Q: The target is a bacterial DUF2190 domain-containing protein, with this sequence: MNIPGLTTAKRAVGAVAPRRICVHGASDGLAAQAADGTALLIGISTDIPANDGQSFDVYRSGLAPVEYGGNVTRGNPLTADSLGRAIAATIPPAATTYIIGFAEESGVLGDIGSALIAPAVLPVSA

The starting nanobody is: AVQLQASGGGFVQPGGSLRLSCAASGFTDSPYYMGWFRQAPGKEREFVSAIILIYDTTYYADSVKGRFTISRDNSKNTVYLQMNSLRAEDTATYYCAALGYDEERGQESMYWGQGTQVTVSS

Predicted complex (target, then binder):
Amino acid sequence: MNIPGLTTAKRAVGAVAPRRICVHGASDGLAAQAADGTALLIGISTDIPANDGQSFDVYRSGLAPVEYGGNVTRGNPLTADSLGRAIAATIPPAATTYIIGFAEESGVLGDIGSALIAPAVLPVSA
Amino acid sequence: AVQLQASGGGFVQPGGSLRLSCAASGFTDSPYYMGWFRQAPGKEREFVSAIILIYDTTYYADSVKGRFTISRDNSKNTVYLQMNSLRAEDTATYYCAALGYDEERGQESMYWGQGTQVTVSS
């Protein structure tokens, strides 16, 4: 499925697997594979892997394919696991949790699902 | 500008019912998420319920499951909280919140309403 949206070029910090959630790197123009949901999630990598220092594209808006890291139900807000895969965020989160957006499709661990990219932080409950 | 207007609060006896409404205006499109939080005097704000409007996915705090129901109207700009079997511990100011695209910032933002008081007392 073609999914029109904003795409930006970044230089990889560390390896970036295909269809993984990304975060900013330390300097302008850098991005890395996400390792959790504790910082702003900026987008999702394409189907092309990147080695450290290589240029790669990041989907920043629209509907993008993403690898799931567990059970996901359509409509779940999505955050990142330790491998940058999309997992369902807890509602409400116990601690500050960034999301990449919302699941368009249900799926299970290892599926290539679909995310509506809407980066945000969820309200925390005491 | 985005505004959230919560209404429907009041005084009710234990076991009674109330229906809260939250109307959202000023979004270009419907919000992605709308939800309810509450705060009693001297306590921290706590989550009550939420709905992911584009998917109709609902969430409830354990303390309200089976008693409260979140729903929306067809426009996806108004959400309701039907509160049944009310208890004294449900007494609080109820705030609605919405997550949606903020044209001025060019990104998604969380917005909060003013709140509506619910008092459950004999």

A: All the structures here are computational estimates, as is every gain, loss or unchanged result.

Q: With the starting nanobody as the template, what does Glu108Tyr in CDR3 do?

A: Predicted affinity falls sharply. The binder's Glu108 rests against target Ala118, but with tyrosine there, the complex can no longer be modelled reliably. That leaves no new contacts to explain the loss. The template stays, since only a better design replaces it.

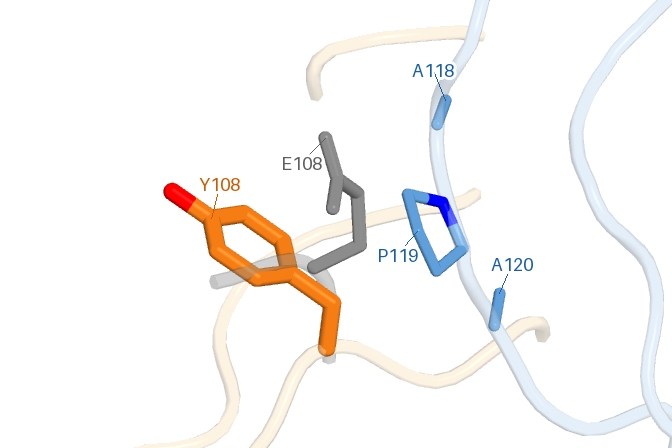
Glu108Tyr beside target Ala118, Pro119 and Ala120, with the old side chain gray, the new one orange and target residues blue. Here and below, any dashes link polar atoms that lie close in one sampled model; the text follows the consensus of the predictions, so the two can differ.

Q: What about Tyr55Trp/Thr57Arg/Glu108Phe, across CDR2 and CDR3?

A: This is a much poorer predicted binder, with no dependable pose. In the template, Tyr55 lies against target Arg74 and Gly75 and hydrogen-bonds to Glu104, while binder Thr57 hydrogen-bonds to the backbone of Arg74. An added arginine might be repelled by that target arginine, but the three effects cannot be separated.

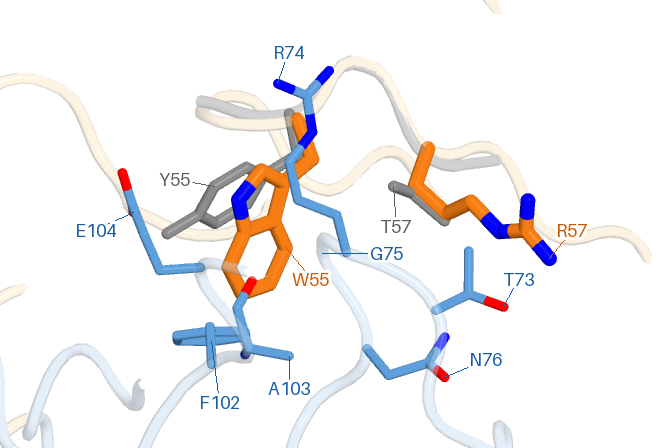
Tyr55Trp and Thr57Arg overlaid on the template's pose, near target Arg74, Gly75 and Glu104.

Q: How does Glu108Leu fare?

A: Computed binding goes down steeply. Leucine might seem a natural partner for the methyl group of target Ala118, yet no reliable complex emerges. Simply making this position hydrophobic is evidently not enough.

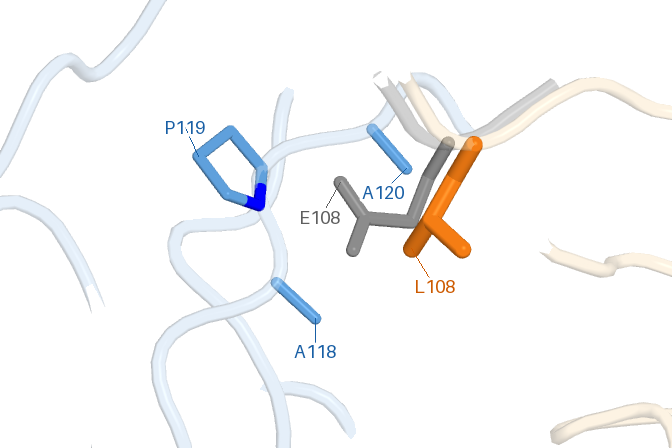
Glu108Leu next to target Ala118, Pro119 and Ala120.

Q: And Tyr32Glu/Ile54Val/Tyr59Leu, in CDR1 and CDR2?

A: The design is far inferior by the score, and its placement is uncertain. The template's Tyr32 sits against target Phe102 and Ala118, its Ile54 just grazes target Leu116, and its Tyr59 meets target Ile91 and hydrogen-bonds to Asn76. Removing two rings while putting a charge beside a nonpolar patch could be costly, though no one substitution can be blamed.

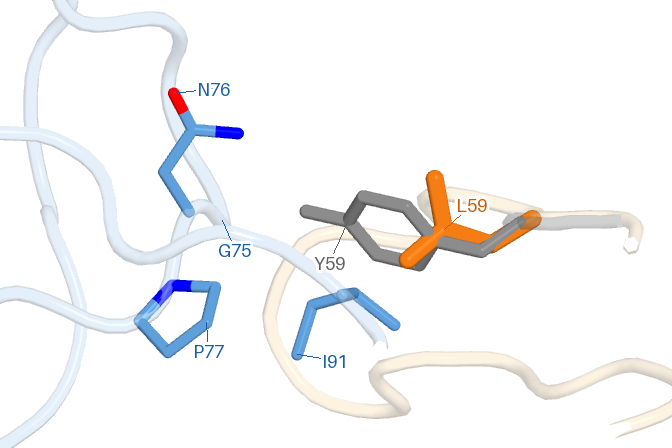
Tyr59Leu overlaid on the template's pose, near target Asn76, Pro77 and Ile91.

Q: What happens with Ile52Leu/Tyr55Arg/Leu99Gln?

A: Predicted affinity falls a long way, leaving no trustworthy pose. The binder's Ile52 in CDR2 and Leu99 in CDR3 both lean on target Phe102, and Leu99 also reaches target Ala120. Glutamine would bring a polar amide into that hydrophobic cluster, and arginine would put a positive charge near target Arg74. Either could hurt, as could the altered branching at position 52.

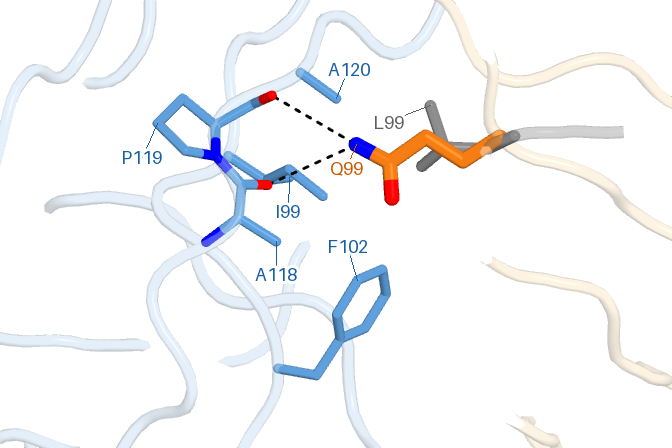
Leu99Gln with target Ile99, Phe102, Ala118 and Ala120.

Q: What does Leu99Ala do alone?

A: It makes a far poorer predicted binder, whose bound arrangement is unresolved. Alanine is still nonpolar, but probably too short to reach across target Phe102 and Ala120 as leucine does. The template keeps Leu99.

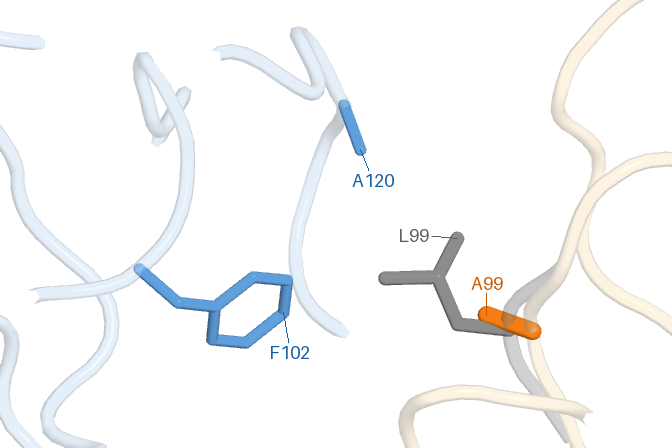
Leu99Ala overlaid on the template's pose, beside target Phe102 and Ala120.

Q: How about Thr57Gln in CDR2?

A: Computed binding is essentially unchanged. Threonine's hydrogen bond to the backbone of target Arg74 disappears, and glutamine only brushes Arg74, Gly75 and Asn76. That bond seems to add little, perhaps because water can satisfy the same groups. Thr57 stays.

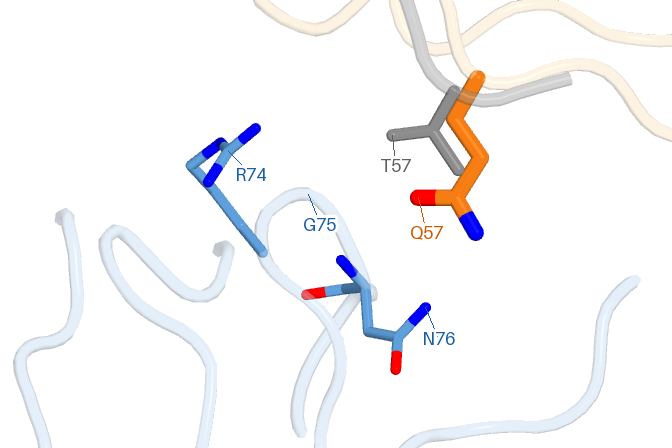
Thr57Gln alongside target Arg74, Gly75 and Asn76.

Q: And Tyr59Met, in the same loop?

A: Predicted affinity falls heavily, and the nanobody cannot be placed with confidence. Methionine offers neither tyrosine's flat ring for target Ile91 nor its hydroxyl for target Asn76. This design alone cannot tell which feature matters more.

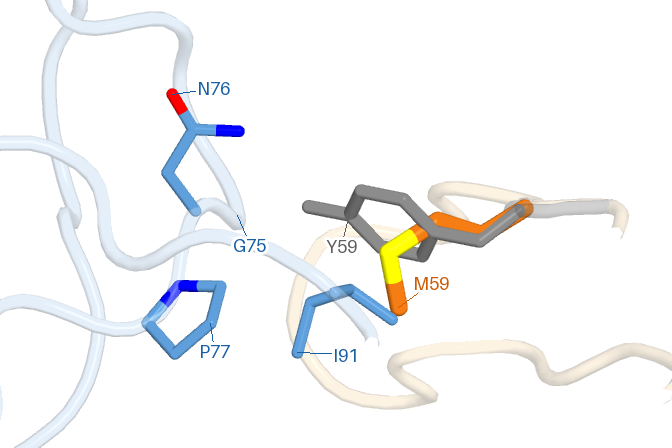
Tyr59Met overlaid on the template's pose, near target Asn76, Pro77 and Ile91.

Q: What comes of Met110Phe in CDR3?

A: It is about level with the template by the score. Both side chains rest on Pro123 in a target loop, so the proline ring appears to accept either a flexible or an aromatic nonpolar partner. Met110 is retained.

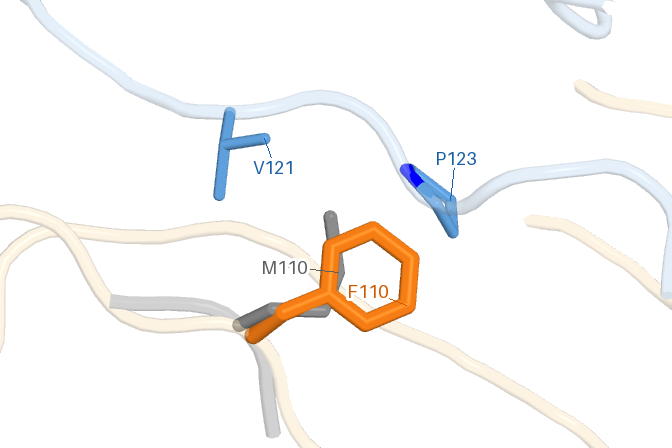
Met110Phe beside target Val121 and Pro123.

Q: What is the effect of Tyr55Val?

A: Predicted affinity rises. Valine keeps the contacts with target Arg74 and Gly75 but gives up Glu104, hydrogen bond included. Binder Tyr59 also loses its hydrogen bond to target Asn76. In exchange, binder Ile54 settles against target Phe102, and framework Arg45 forms a backbone-to-backbone hydrogen bond with target Ala126. The smaller side chain may let the nanobody seat itself differently, with gains that outweigh the lost bonds. This design becomes the template.

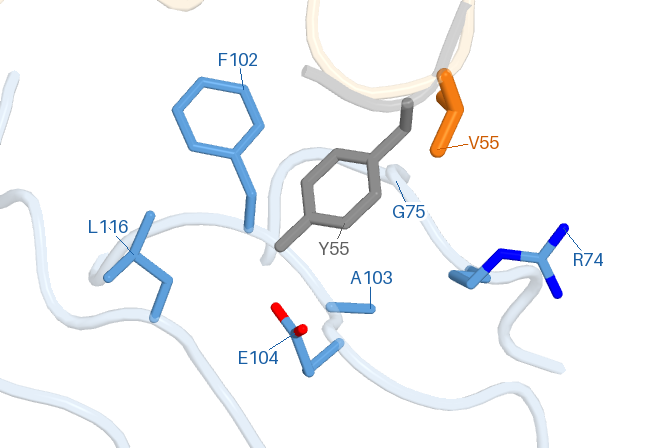
Tyr55Val among target Arg74, Gly75, Phe102 and Glu104.

Q: On that template, what does Ala50Ser/Ile54Leu/Val55Leu do?

A: Computed binding goes down greatly, with no credible pose. In the template's CDR2, Ala50 skims target Ile91, Ile54 meets target Phe102, and Val55 lies by target Arg74 and Gly75. Swapping two beta-branched residues for leucines may spoil the fit, and serine adds polarity near a nonpolar residue. Which of these matters is unknown, and none is kept.

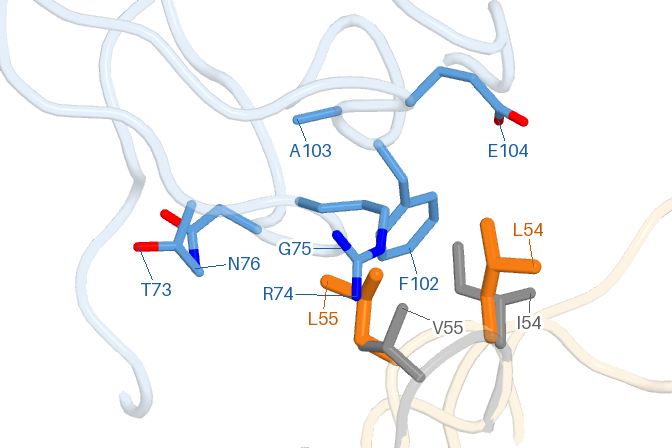
Val55Leu and Ile54Leu overlaid on the template's pose, near target Arg74, Gly75 and Phe102.

Q: How does Tyr32Val/Glu108Trp/Met110Val compare?

A: It is a better predicted binder and becomes the template. Where Glu108 met only target Ala118, Trp108 covers Leu116 as well and hydrogen-bonds to the backbone of target Ile117. An indole can do both, having a broad nonpolar face and an NH donor. Binder Val32 keeps target Phe102 but lets go of Leu116 and Ala118, possibly making room for the tryptophan.

Binder Val110 still touches target Pro123. Elsewhere, the binder's Tyr33, Phe37 and Ala97 gain contacts with target Ile91, Val124 and Pro123, respectively. The improvement belongs to the three substitutions as a set.

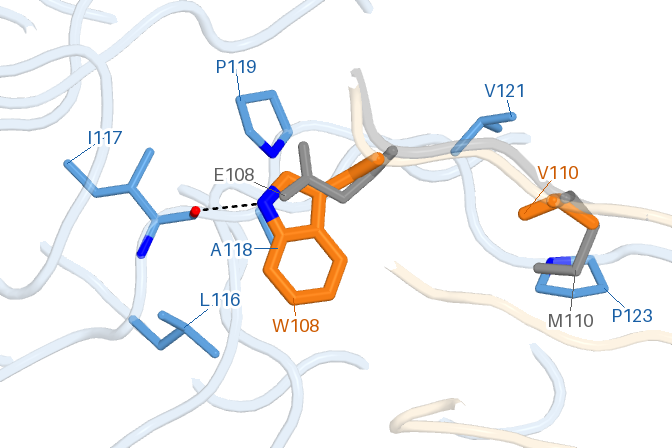
Glu108Trp and Met110Val with target Leu116, Ile117, Ala118 and Pro123.

Q: What if Val110Met restores the methionine?

A: Computed binding goes up, and the substitution is carried forward. Either residue contacts target Pro123, and methionine's longer chain may fit it better. The contacts do not really explain the gain, however: binder Tyr33 and Ala97 lose touch with Pro123, and binder Phe37 with target Val124. The result does imply that the previous improvement comes from Tyr32Val/Glu108Trp, in spite of Met110Val.

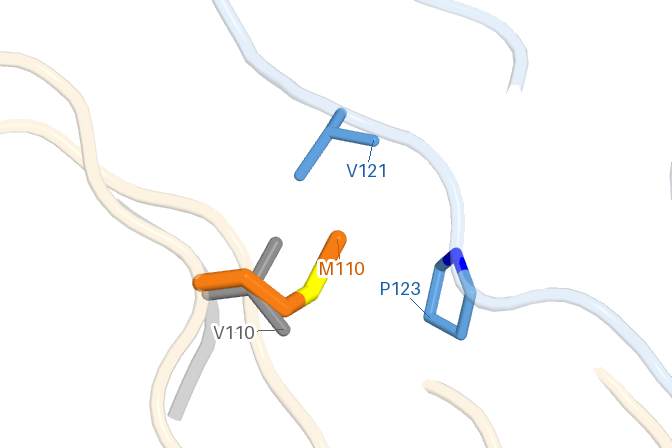
Val110Met next to target Val121 and Pro123.

Q: What about Val32Ile/Ile54Val/Tyr59Leu?

A: By the score it is far inferior, and no reliable complex is found. The template's Val32 and Ile54 both touch target Phe102, so adding a carbon to one and removing one from the other could disturb the fit. Leucine also takes away the ring that binder Tyr59 lays against target Ile91. That echoes Tyr59Met, although the cause is not isolated here.

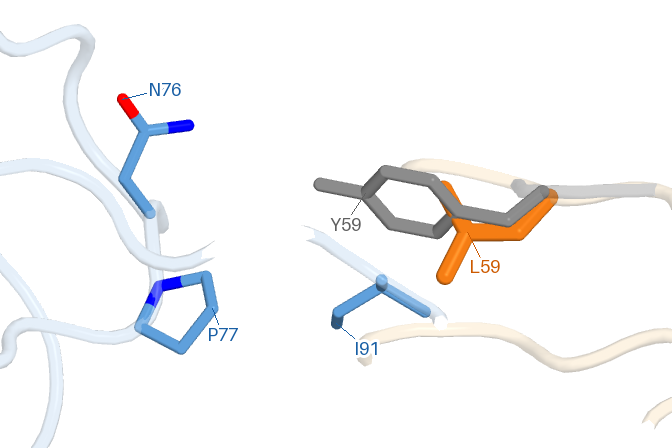
Tyr59Leu overlaid on the template's pose, beside target Asn76, Pro77 and Ile91.

Q: How does Trp108Arg turn out?

A: Predicted affinity falls markedly, and the pose becomes uncertain. In this template, Trp108 spans target Leu116, Ala118 and Pro119 while bonding to the backbone of Ile117. Arginine can donate hydrogen bonds too, but its charged, flexible side chain is probably a poor substitute on this nonpolar surface.

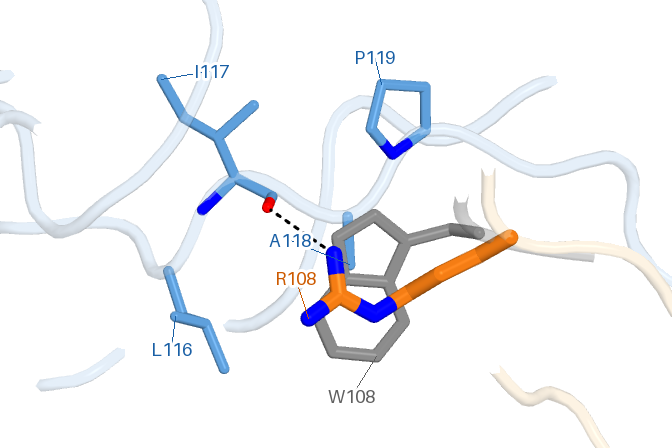
Trp108Arg with target Leu116, Ile117, Ala118 and Pro119.

Q: And putting tyrosine back with Val55Tyr?

A: That gives a much poorer predicted binder. Tyr55 keeps the contacts with target Arg74 and Gly75 and recovers its hydrogen bond to Glu104, and binder Tyr59 again bonds to target Asn76. But binder Tyr33 loses target Ile91, and binder Ile54 loses target Phe102. In both directions, then, the swap suggests that hydrophobic packing is worth more here than these polar bonds. Val55 stays.

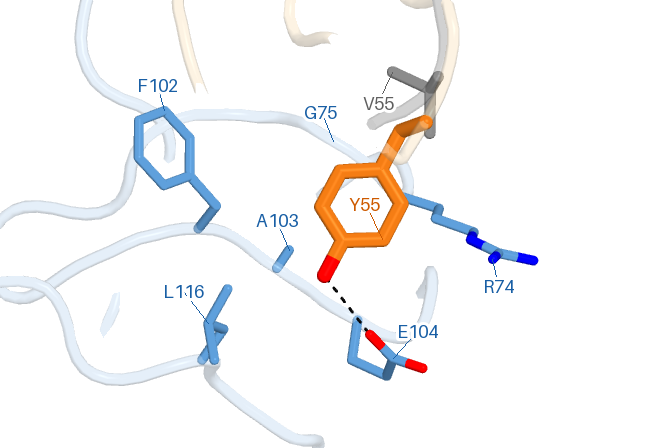
Val55Tyr among target Arg74, Gly75, Phe102 and Glu104.

Q: What does Trp108Met give?

A: Computed binding goes down sharply, without a dependable pose. Methionine is nonpolar, but it lacks both the broad ring that covers target Leu116, Ala118 and Pro119 and a side-chain donor for the backbone of Ile117. Either loss could account for the drop.

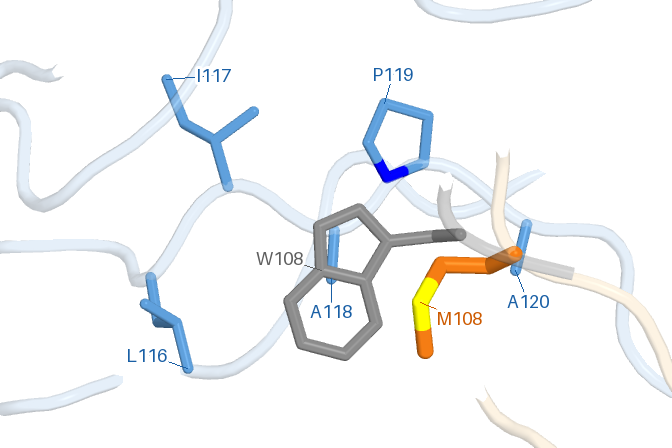
Trp108Met beside target Leu116, Ile117, Ala118 and Pro119.

Q: Which design is best overall?

A: The one carrying Tyr32Val/Tyr55Val/Glu108Trp, with the original methionine at position 110. It is a far better predicted binder than the starting nanobody, and its interface is modelled with confidence.

Its sequence is: AVQLQASGGGFVQPGGSLRLSCAASGFTDSPVYMGWFRQAPGKEREFVSAIILIVDTTYYADSVKGRFTISRDNSKNTVYLQMNSLRAEDTATYYCAALGYDEERGQWSMYWGQGTQVTVSS

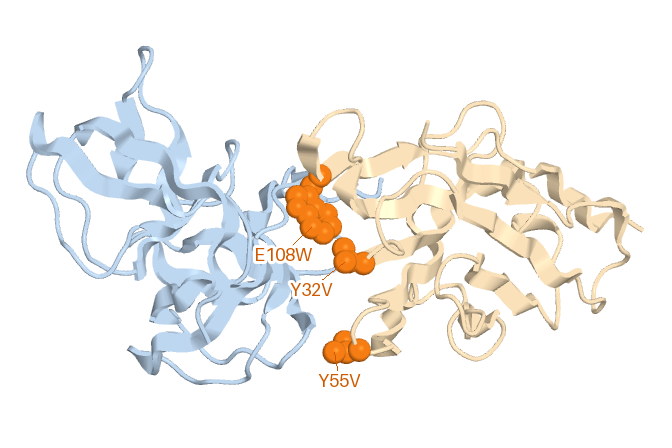
The whole final complex, with the target pale blue, the binder pale orange and the side chains that differ from the start as orange spheres.

Q: So what does this target want from a binder?

A: The predictions favor closely fitted nonpolar side chains. Target Phe102 is met by binder Val32, Ile52, Ile54 and Leu99, the last also reaching target Ala120. Target Leu116 to Pro119 is best served by Trp108, with its broad face and backbone hydrogen bond, seen only together with Val32. Binder position 55 favors compact valine, position 59 tyrosine against target Ile91, and position 110 methionine against target Pro123, with phenylalanine comparable in the starting nanobody.

The binder's Tyr33 and framework Phe37, Glu44, Arg45, Phe47 and Trp112 complete the modelled interface along the target's Ile91–Pro92 and Pro123–Ala126 loops, though no substitution tests them.

The predictions argue against shrinking the binder's Leu99 or Met110, replacing its Tyr59, or putting tyrosine, leucine, methionine or arginine at position 108. They also disfavor gaining hydrogen bonds to target Glu104 and Asn76 at the cost of packing against Phe102 and Ile91.